The binder covered an exposed β-strand of its target, a bacterial YcgL domain-containing protein, along with a neighboring loop and the hydrophobic side chains nearby.

Target sequence: MQIDIYKSTKNGNKYLSVPVGTKVTELNLPEDIDPDILTLSPFKTRVKLDPNKPRVALDQEDVIRQIEKNGYAVHAAKIEITIGAGSSPRK

Starting sequence of the 86-residue minibinder: DNPINAKVTVTTPKEIITFDLVARVVKEEEDEETGEQILEVELTFVLRGRSYVLTARVPADADEEEFKDELREVLMFFGMDVLENN

This is the structural model for those sequences.
């Protein structure tokens, strides 16, 4: 299964994923859906889901279940990175 | 070049995972399409008893937040080996 992942512009830790080729604007989202996922930007396209290669930041089985049930998946991951004192991202 | 030492915390509704990561610039090259200088950054870390080496491509003029954004993207989609057969 391949998906397109969209990132909330309101909360960068929240994502909406859909099967490749799905138009997000045509989704029938429930009225009580998390309002943070109503404003999205494209994040990554054609991500292949493989339950045999689990990801740390994406629960692939849960995403597959949500897509099979609803045609979309809502998921979250926060990746916090703290760089040590005196470190530089350049050189 | 000095390696960059970082602490990474991944928080999902299912779990919270924290690990140390070392980032090292191993190459600088020019993107043939844009002419921009790109750093190849090697990321090394240990997770659940296994060592991993990943590569990120970071613009040479990236500030700290842009650097973190590139690392987040690589880490977001990183896949672990499956060990449940043992």
């Amino acid at each position: 299964m391949q998906i397109d992942i969209y990132k909330s512009t309101k909360n960068g830790n929240k994502y909406l994923s859909v099967p490749v080729g799905t138009k997000v604007t045509e989704l029938n989202l429930p009225e009580d859906i998390d309002p943070d996922i109503l404003t999205l930007s494209p994040f990554k396209t054609r991500v292949k889901l493989d339950p045999n290669k689990p990801r740390v930041a994406l629960d692939q089985e849960d995403v597959i279940r949500q897509i099979e049930k609803n045609g979309y998946a809502v998921h979250a991951a926060k990746i916090e990175i703290t760089i040590g004192a005196g470190s530089s991202p350049r050189k | 070049d000095n390696p960059i030492n970082a602490k990474v915390t991944v928080t999902t509704p299912k779990e919270i995972i924290t690990f140390d990561l070392v980032a090292r610039v191993v190459k600088e090259e020019e993107d043939e399409e844009t002419g921009e200088q790109i750093l190849e950054v090697e990321l090394t870390f240990v997770l659940r008893g296994r060592s991993y080496v990943l590569t990120a491509r970071v613009p040479a003029d990236a500030d700290e937040e842009e650097f973190k954004d590139e690392l987040r993207e690589v880490l977001m989609f990183f896949g672990m080996d499956v060990l449940e057969n043992n």

The binder's first strand paired with the target's backbone from Lys78 to Gly84, while its helix lay against the target's Ile79, Ile81 and Ile83 and reached toward Phe43. All structures and binding effects described here were computed, and none was measured experimentally. Each mutant was made from, and compared with, the best binder so far, called the reference.

## Mutant 1: p.Asn5Leu

Asn5, in the binder's first strand, made a backbone hydrogen bond with the target's Gly84. With leucine there, predicted affinity was essentially unchanged, and the starting design remained the reference. Leu5 kept that bond and added another to the target's Ser87. Backbone pairing probably depended little on this side chain.

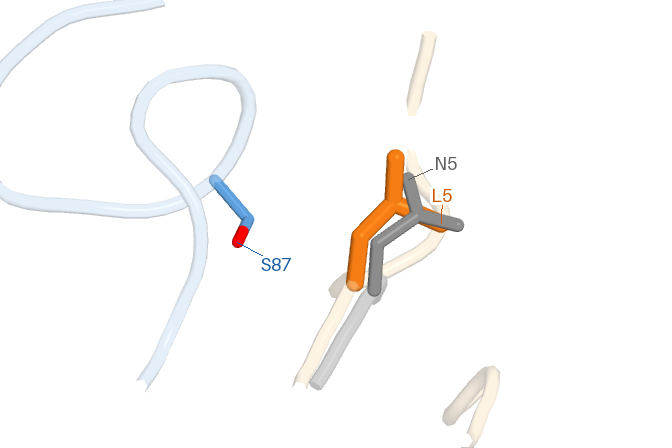
The p.Asn5Leu mutation beside target Ser87, with the old side chain in gray, the new one in orange and the target in blue. The close-ups each come from a single predicted structure, whose polar contacts are dashed; a bond that most other predictions lack is treated as absent in the text.

## Mutant 2: p.Val82Ser

Val82, in the loop after the binder's helix, had no lasting contact with the target. The mutant was about as likely to bind, by the model, and was not kept. Ser82 only grazed the target's Lys53, so little seemed to be gained or lost.

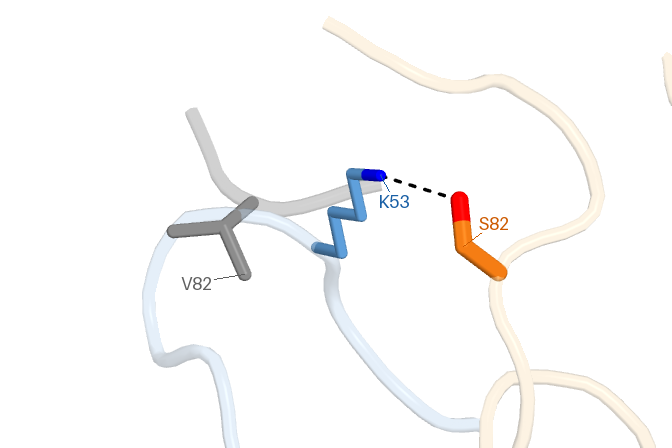
The p.Val82Ser mutation near target Lys53, with the old binder superposed on the new pose.

## Mutant 3: p.Phe77Asp

Phe77, on the binder's helix, rested against the target's Ile5, Phe43 and Lys44. Aspartate gave a higher predicted affinity, and this mutant became the reference.

Asp77 formed a salt bridge with the target's Lys44. The binder's Gly79 gained a backbone hydrogen bond to target Val56, and its Ile17 now packed on that residue in place of Phe78. Charge pairing, perhaps helped by this resettling, apparently outweighed the lost aromatic contacts.

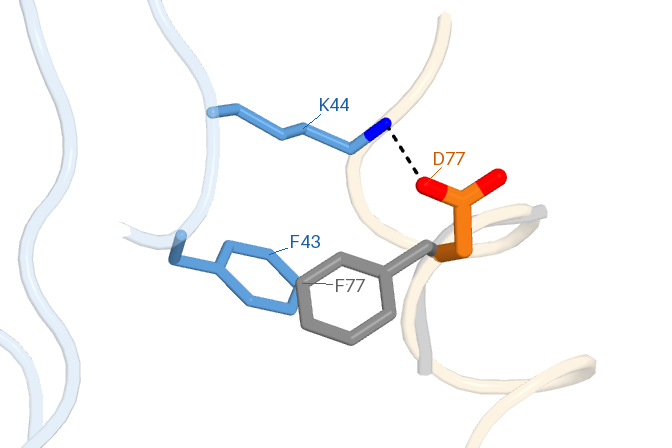
The p.Phe77Asp mutation with target Phe43 and Lys44, the old binder overlaid on the new pose.

## Mutant 4: p.Lys68Leu

The helix residue Lys68 lay against the target's Ile81 and Ile83 and hydrogen-bonded to the Ile81 backbone. Predicted affinity hardly moved, so the reference stood. Leu68 touched both isoleucines without the hydrogen bond, suggesting that it could substitute for the greasy stem of lysine.

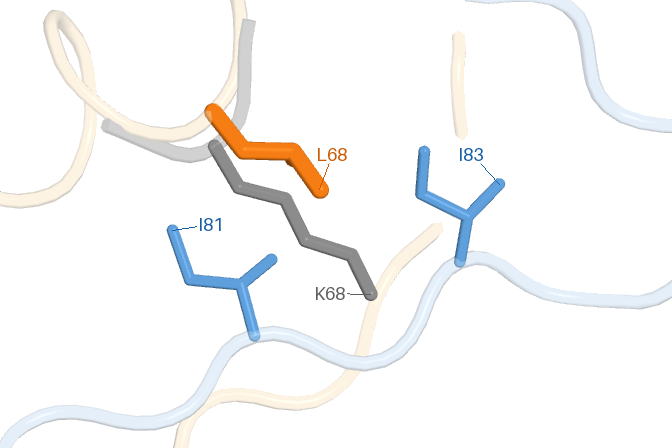
The p.Lys68Leu mutation against target Ile81 and Ile83.

## Mutant 5: p.Ile17Glu + p.Leu47Tyr

Ile17, in the binder's second strand, packed on the target's Val56, which Leu47 in the third strand just brushed. The double mutant was less likely to bind, by the model, and was discarded.

Tyr47 spread over the target's Pro54, Arg55 and Val56, but Glu17 lost contact, and the binder's Val10, Thr12 and Lys14 each lost a partner. A charge beside hydrophobic Val56 may have been costly, though the tyrosine could also have been responsible.

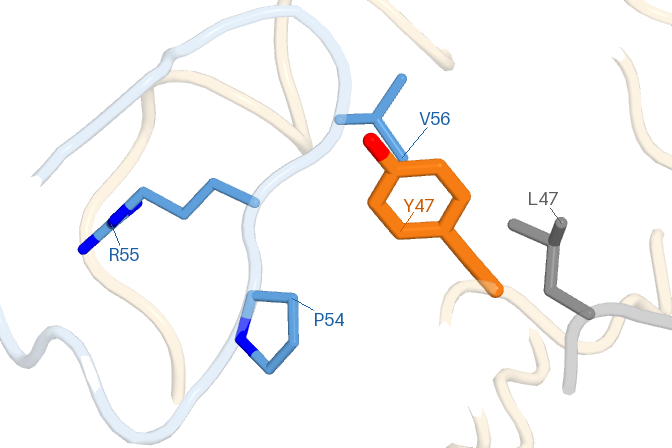
The p.Leu47Tyr mutation with target Pro54, Arg55 and Val56.

## Mutant 6: p.Gly79Ala + p.Val82Ser

Gly79, near the end of the binder's helix, made backbone hydrogen bonds with the target's Val56 and Ala57. Val82 by now rested on target Lys53 and Arg55. Predicted affinity rose, and both mutations entered the reference.

Ala79 kept the bonds and added packing on Val56. Ser82 touched the target loop only lightly, while the binder's Asp81 gained a salt bridge to target Arg55. Alanine favors helices and may have steadied this segment. However, the serine had been tested alone only in an earlier background, so neither mutation could claim the gain.

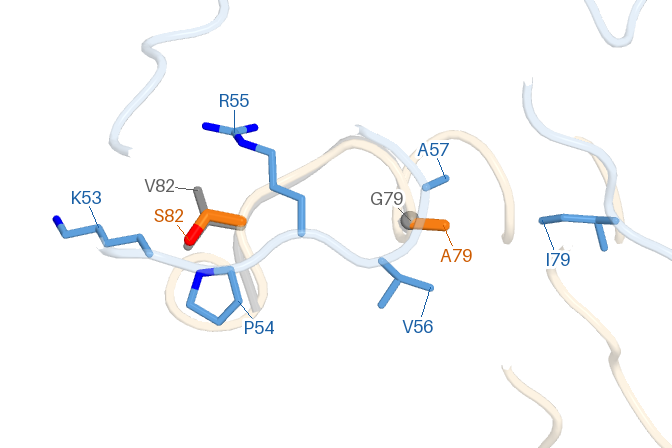
The p.Gly79Ala + p.Val82Ser mutations with target Lys53 to Ala57 and Ile79.

## Mutant 7: p.Thr9Ile

Thr9, in the first strand, paired through its backbone with the target's Glu80. Isoleucine left predicted affinity about level and was not adopted. The pairing persisted, as might be expected when one β-branched, strand-favoring residue replaces another.

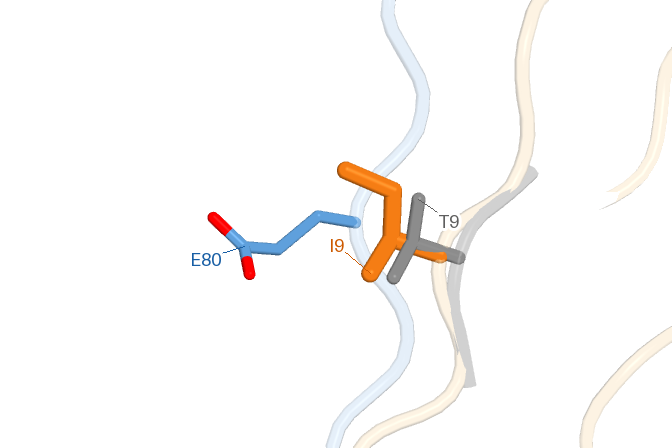
The p.Thr9Ile mutation opposite target Glu80.

## Mutant 8: p.Glu64Leu + p.Leu83Gln

Glu64, on the helix, touched the target's Ile83. The binder's loop residue Leu83 packed on target Pro54 and Val56 and made a backbone hydrogen bond with Pro54. Predicted affinity was far lower, and the pair was dropped.

Leu64 scarcely reached its partner, while Gln83 lay against the target's Lys53 and Arg55 without the backbone bond. Losing a hydrophobic anchor on the loop was a plausible cause, although the two mutations were not separated.

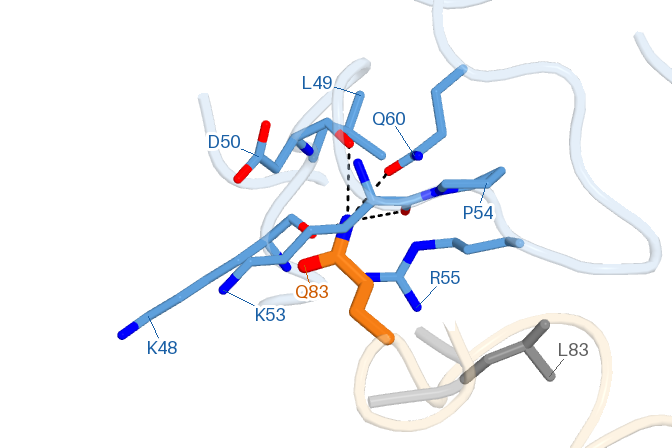
The p.Leu83Gln mutation among target residues including Lys53, Pro54 and Arg55.

## Mutant 9: p.Arg72Lys + p.Leu83Trp

Arg72, on the helix, packed on the target's Ile79 and hydrogen-bonded to its backbone, while Leu83 held target Pro54 and Val56. By the model, this mutant was much less likely to bind, and it was set aside.

Lys72 touched the target's Ile79 and Ile81, and Trp83 touched only Pro54. Both positions lost their hydrogen bonds, so either could have contributed.

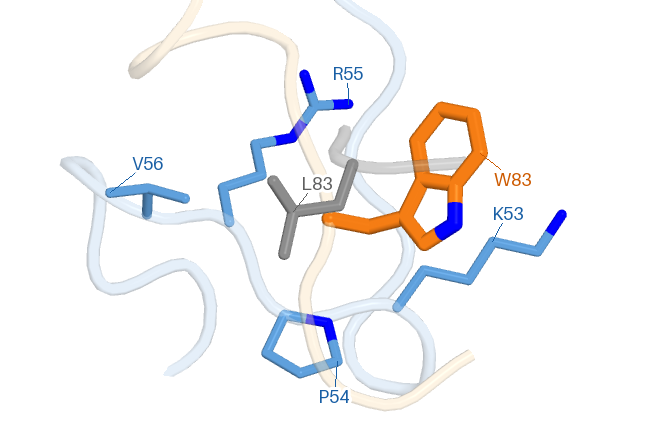
The p.Leu83Trp mutation beside target Lys53 to Val56.

## Mutant 10: p.Leu83Val

Here Leu83, with its contacts to target Pro54 and Val56, was changed alone. Predicted affinity fell, and leucine was retained. Val83 lost both contacts and the backbone bond, merely skimming the target's Lys53. Hydrophobicity alone was apparently insufficient, and valine may have been too short.

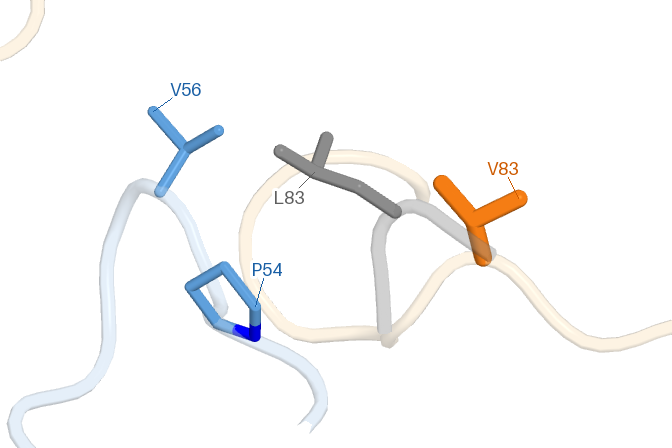
The p.Leu83Val mutation with target Pro54 and Val56.

## Mutant 11: p.Arg72Lys + p.Leu83Gln

This pair replaced Arg72, bonded to the target's Ile79, and Leu83, bonded to its Pro54. The mutant had lower predicted affinity and was not kept.

Lys72 again packed on target Ile79 and Ile81 without a hydrogen bond, and Gln83 hardly met Pro54. The decline was smaller than in mutant 9, which differed only at position 83, suggesting that bulky tryptophan fitted worse than glutamine.

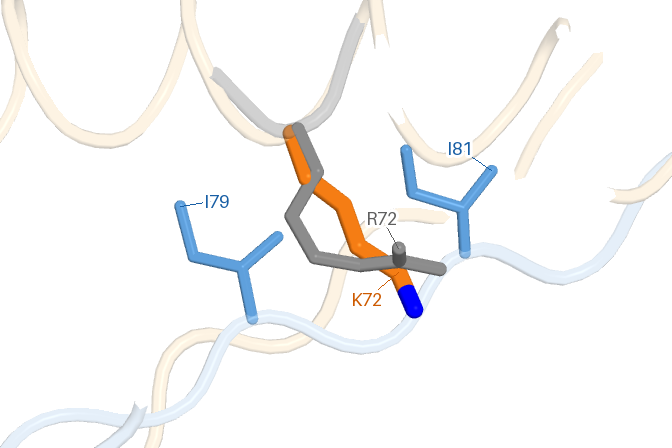
The p.Arg72Lys mutation against target Ile79 and Ile81.

## Mutant 12: p.Leu47Trp + p.Arg72Phe

Leu47 lay at the fringe of the target's Val56, and Arg72 both packed on and bonded to its Ile79. Predicted affinity dropped sharply, leaving the reference in place.

Trp47 and Phe72 packed on those respective partners, but the binder's Arg72 and Lys68 hydrogen bonds to the target strand were gone. One or both rings may have disturbed the fit.

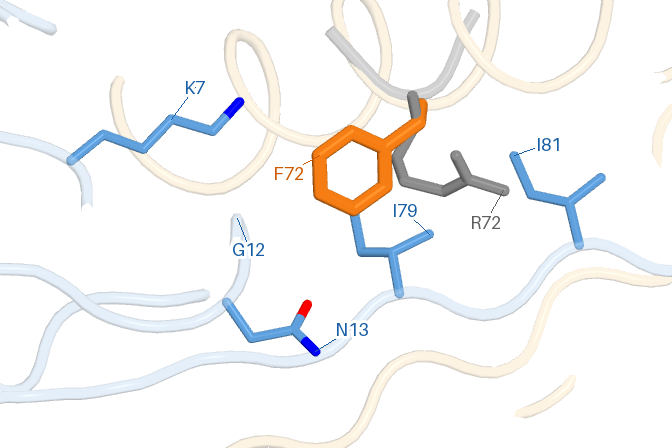
The p.Arg72Phe mutation with target residues including Ile79 and Ile81.

## Mutant 13: p.Lys14Arg

Lys14, in the loop after the first strand, leaned on the target's Asp59. The mutant was neither more nor less likely to bind, by the model, and lysine stayed. Arg14 added a salt bridge to Asp59, but the binder's Leu83 lost its packing on target Pro54, perhaps offsetting any benefit.

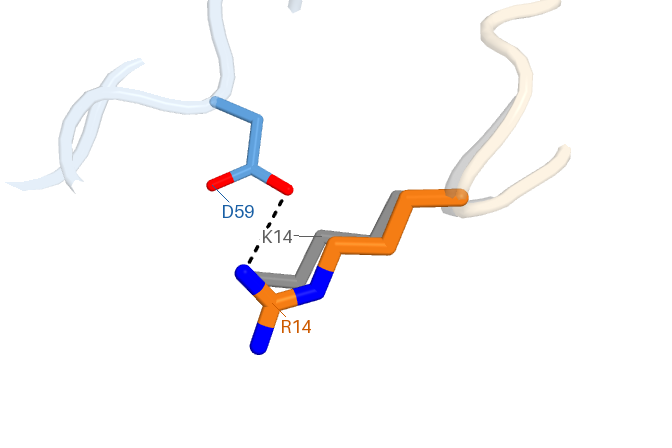
The p.Lys14Arg mutation beside target Asp59.

## Mutant 14: p.Leu83Phe

An aromatic ring replaced Leu83, the binder's contact with target Pro54 and Val56. Predicted affinity was lower, so the mutation was rejected. Phe83 still reached Val56 but lost both the packing and the backbone bond with Pro54. Since a smaller and a larger hydrophobic residue had each lowered predicted affinity, leucine's shape seemed to matter.

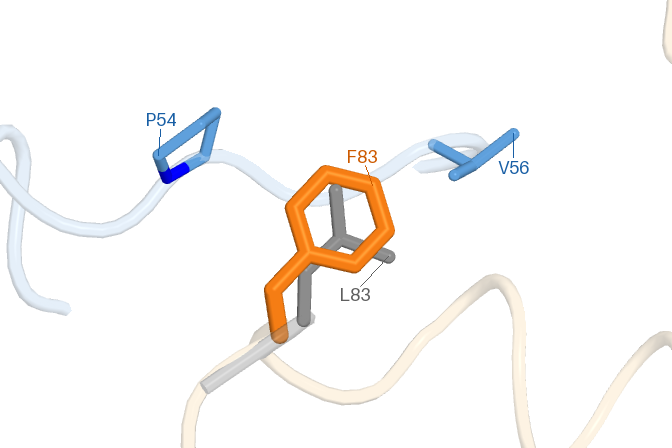
The p.Leu83Phe mutation with target Pro54 and Val56.

## Mutant 15: p.Ala79Gln

Ala79 sat against the target's Val56, with backbone bonds to Val56 and Ala57. Glutamine made the binder far less likely to bind, by the model, and was discarded.

Gln79 lost both bonds, instead contacting the target's Lys53 and Arg55 and hydrogen-bonding to the Lys53 backbone. The binder's Met76 and Met80 also lost contacts. So close a backbone approach probably left no room for a long side chain.

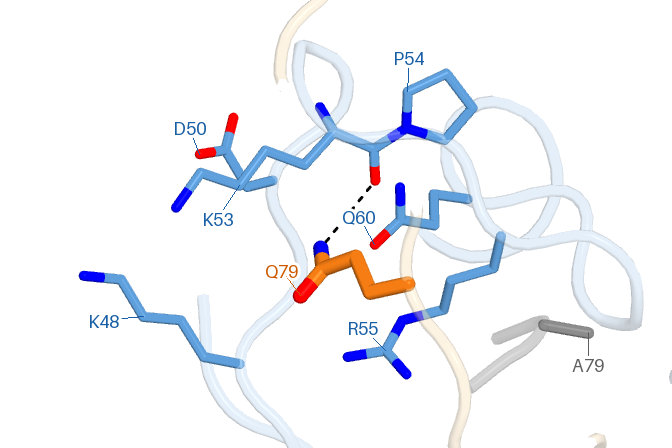
The p.Ala79Gln mutation near target Lys53, Pro54 and Arg55, with the old binder superposed on the new pose.

## Mutant 16: p.Met80Leu

Met80, at the end of the helix, packed on the target's Tyr15, Phe43 and Lys44 and shared a hydrogen bond with Arg55. Predicted affinity was much lower with leucine, and methionine was kept.

Leu80 preserved these contacts and added target Ala57 and Leu58, while the binder's Met76 lost touch with Phe43. The contacts did not explain so large a fall, though a branched side chain may have fitted less easily than flexible methionine.

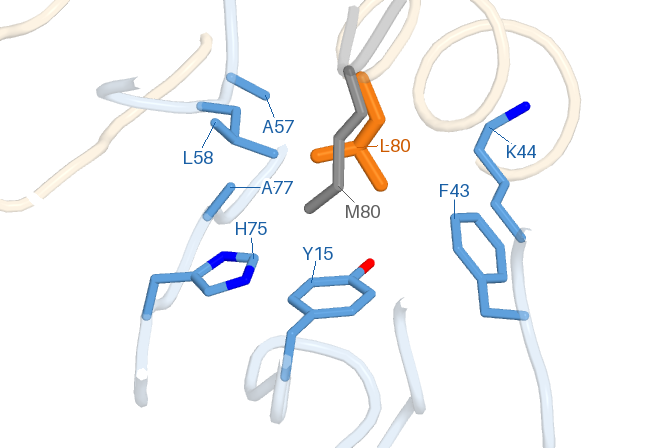
The p.Met80Leu mutation among target residues including Tyr15, Phe43, Lys44, Ala57 and Leu58.

## Mutant 17: p.Arg72Met

Arg72, packed and hydrogen-bonded against the target's Ile79, was now changed alone. Predicted affinity stayed about the same, as did the reference. Met72 covered target Ile79 and Ile81 with no hydrogen bond. Neither that bond nor the charge appeared essential, which cast more suspicion on position 83 in mutants 9 and 11.

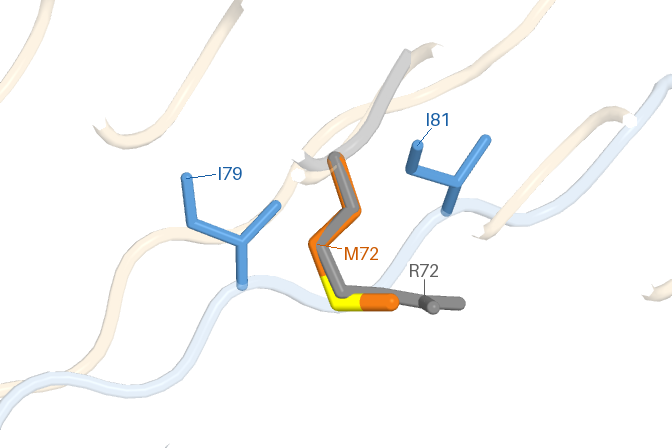
The p.Arg72Met mutation against target Ile79 and Ile81.

## Mutant 18: p.Leu75Lys + p.Ser82Tyr

Leu75, on the helix, packed on the target's Ile81, while Ser82 brushed its Lys53, Pro54 and Arg55. The model made this mutant much less likely to bind, and it was not carried forward.

Lys75 touched target Ile79 instead, Tyr82 lay on Pro54 and Val56, and the binder's Lys68 lost its hold on Ile81. Charge among the isoleucines, bulk against the loop, or both may have been responsible.

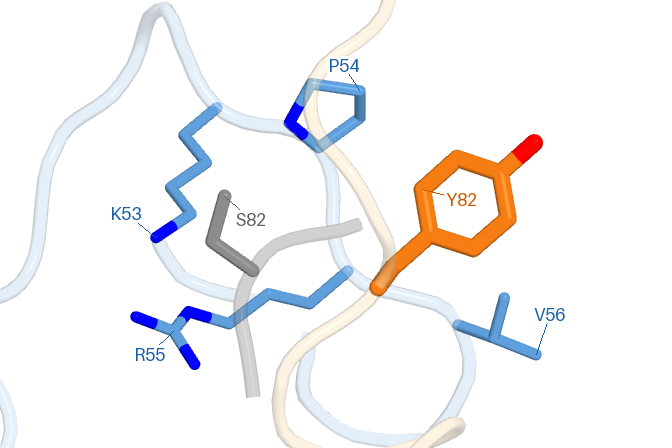
The p.Ser82Tyr mutation beside target Lys53 to Val56.

## Mutant 19: p.Ile17Val

In the reference, Ile17 of the second strand made only glancing contact with the target's Val56. Valine raised predicted affinity, and the mutant became the new reference.

Although smaller, Val17 packed on Val56. The binder's Asp77 added a hydrogen bond with target Lys44, while its Leu83 lost packing on Pro54. Removing one carbon may have let the surfaces settle together more closely.

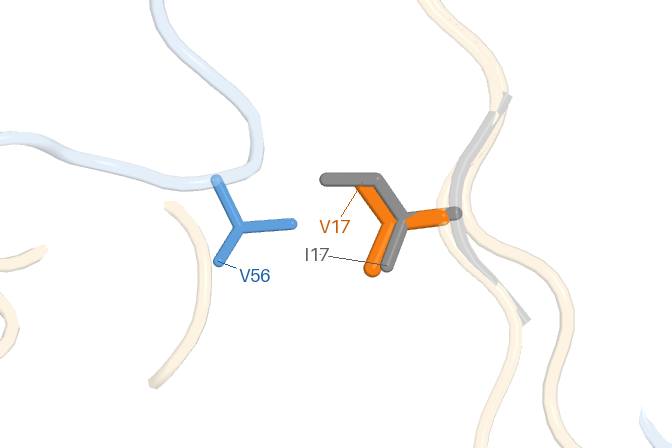
The p.Ile17Val mutation against target Val56.

## The resulting design

The best design carried p.Ile17Val + p.Phe77Asp + p.Gly79Ala + p.Val82Ser. Its interface was modeled with confidence, and its predicted affinity was far higher than that of the starting binder.

Final sequence: DNPINAKVTVTTPKEIVTFDLVARVVKEEEDEETGEQILEVELTFVLRGRSYVLTARVPADADEEEFKDELREVLMDFAMDSLENN

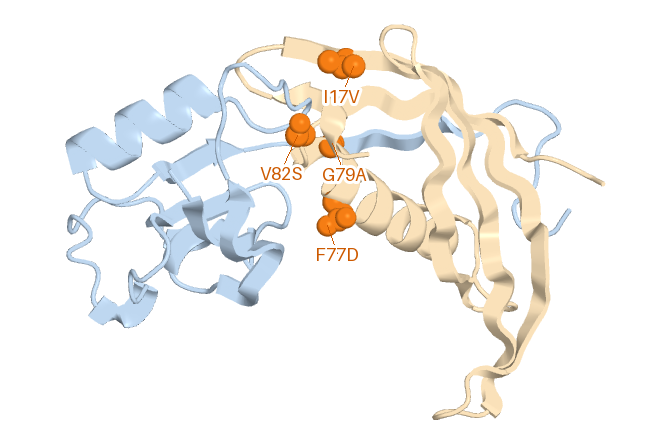
The final complex, with the target in pale blue, the binder in pale orange and the mutated side chains as orange spheres.

The predictions favored a binder that paired with the target's strand through the backbone of positions 5, 7, 9 and 11 and covered its three isoleucines with long aliphatic side chains. Binder positions 5, 9, 14, 68 and 72 each tolerated a single substitution without a predicted gain.

The choices were narrower around the target's Lys44 and its loop from Pro54 to Ala57. There the predictions favored aspartate at binder position 77 to meet Lys44, compact valine and alanine at 17 and 79 against Val56, methionine at 80 beside Tyr15 and Phe43, and leucine at 83, whose backbone bonded to Pro54. The binder's Asp81 paired with target Arg55, next to a small serine at 82.

The clearest changes to avoid, by the model, were a long side chain at binder position 79, leucine at 80 and any of the tested replacements for Leu83. Charges at 17 or 75 and aromatic rings at 47, 72 or 82 were also suspect, but were tested only in pairs.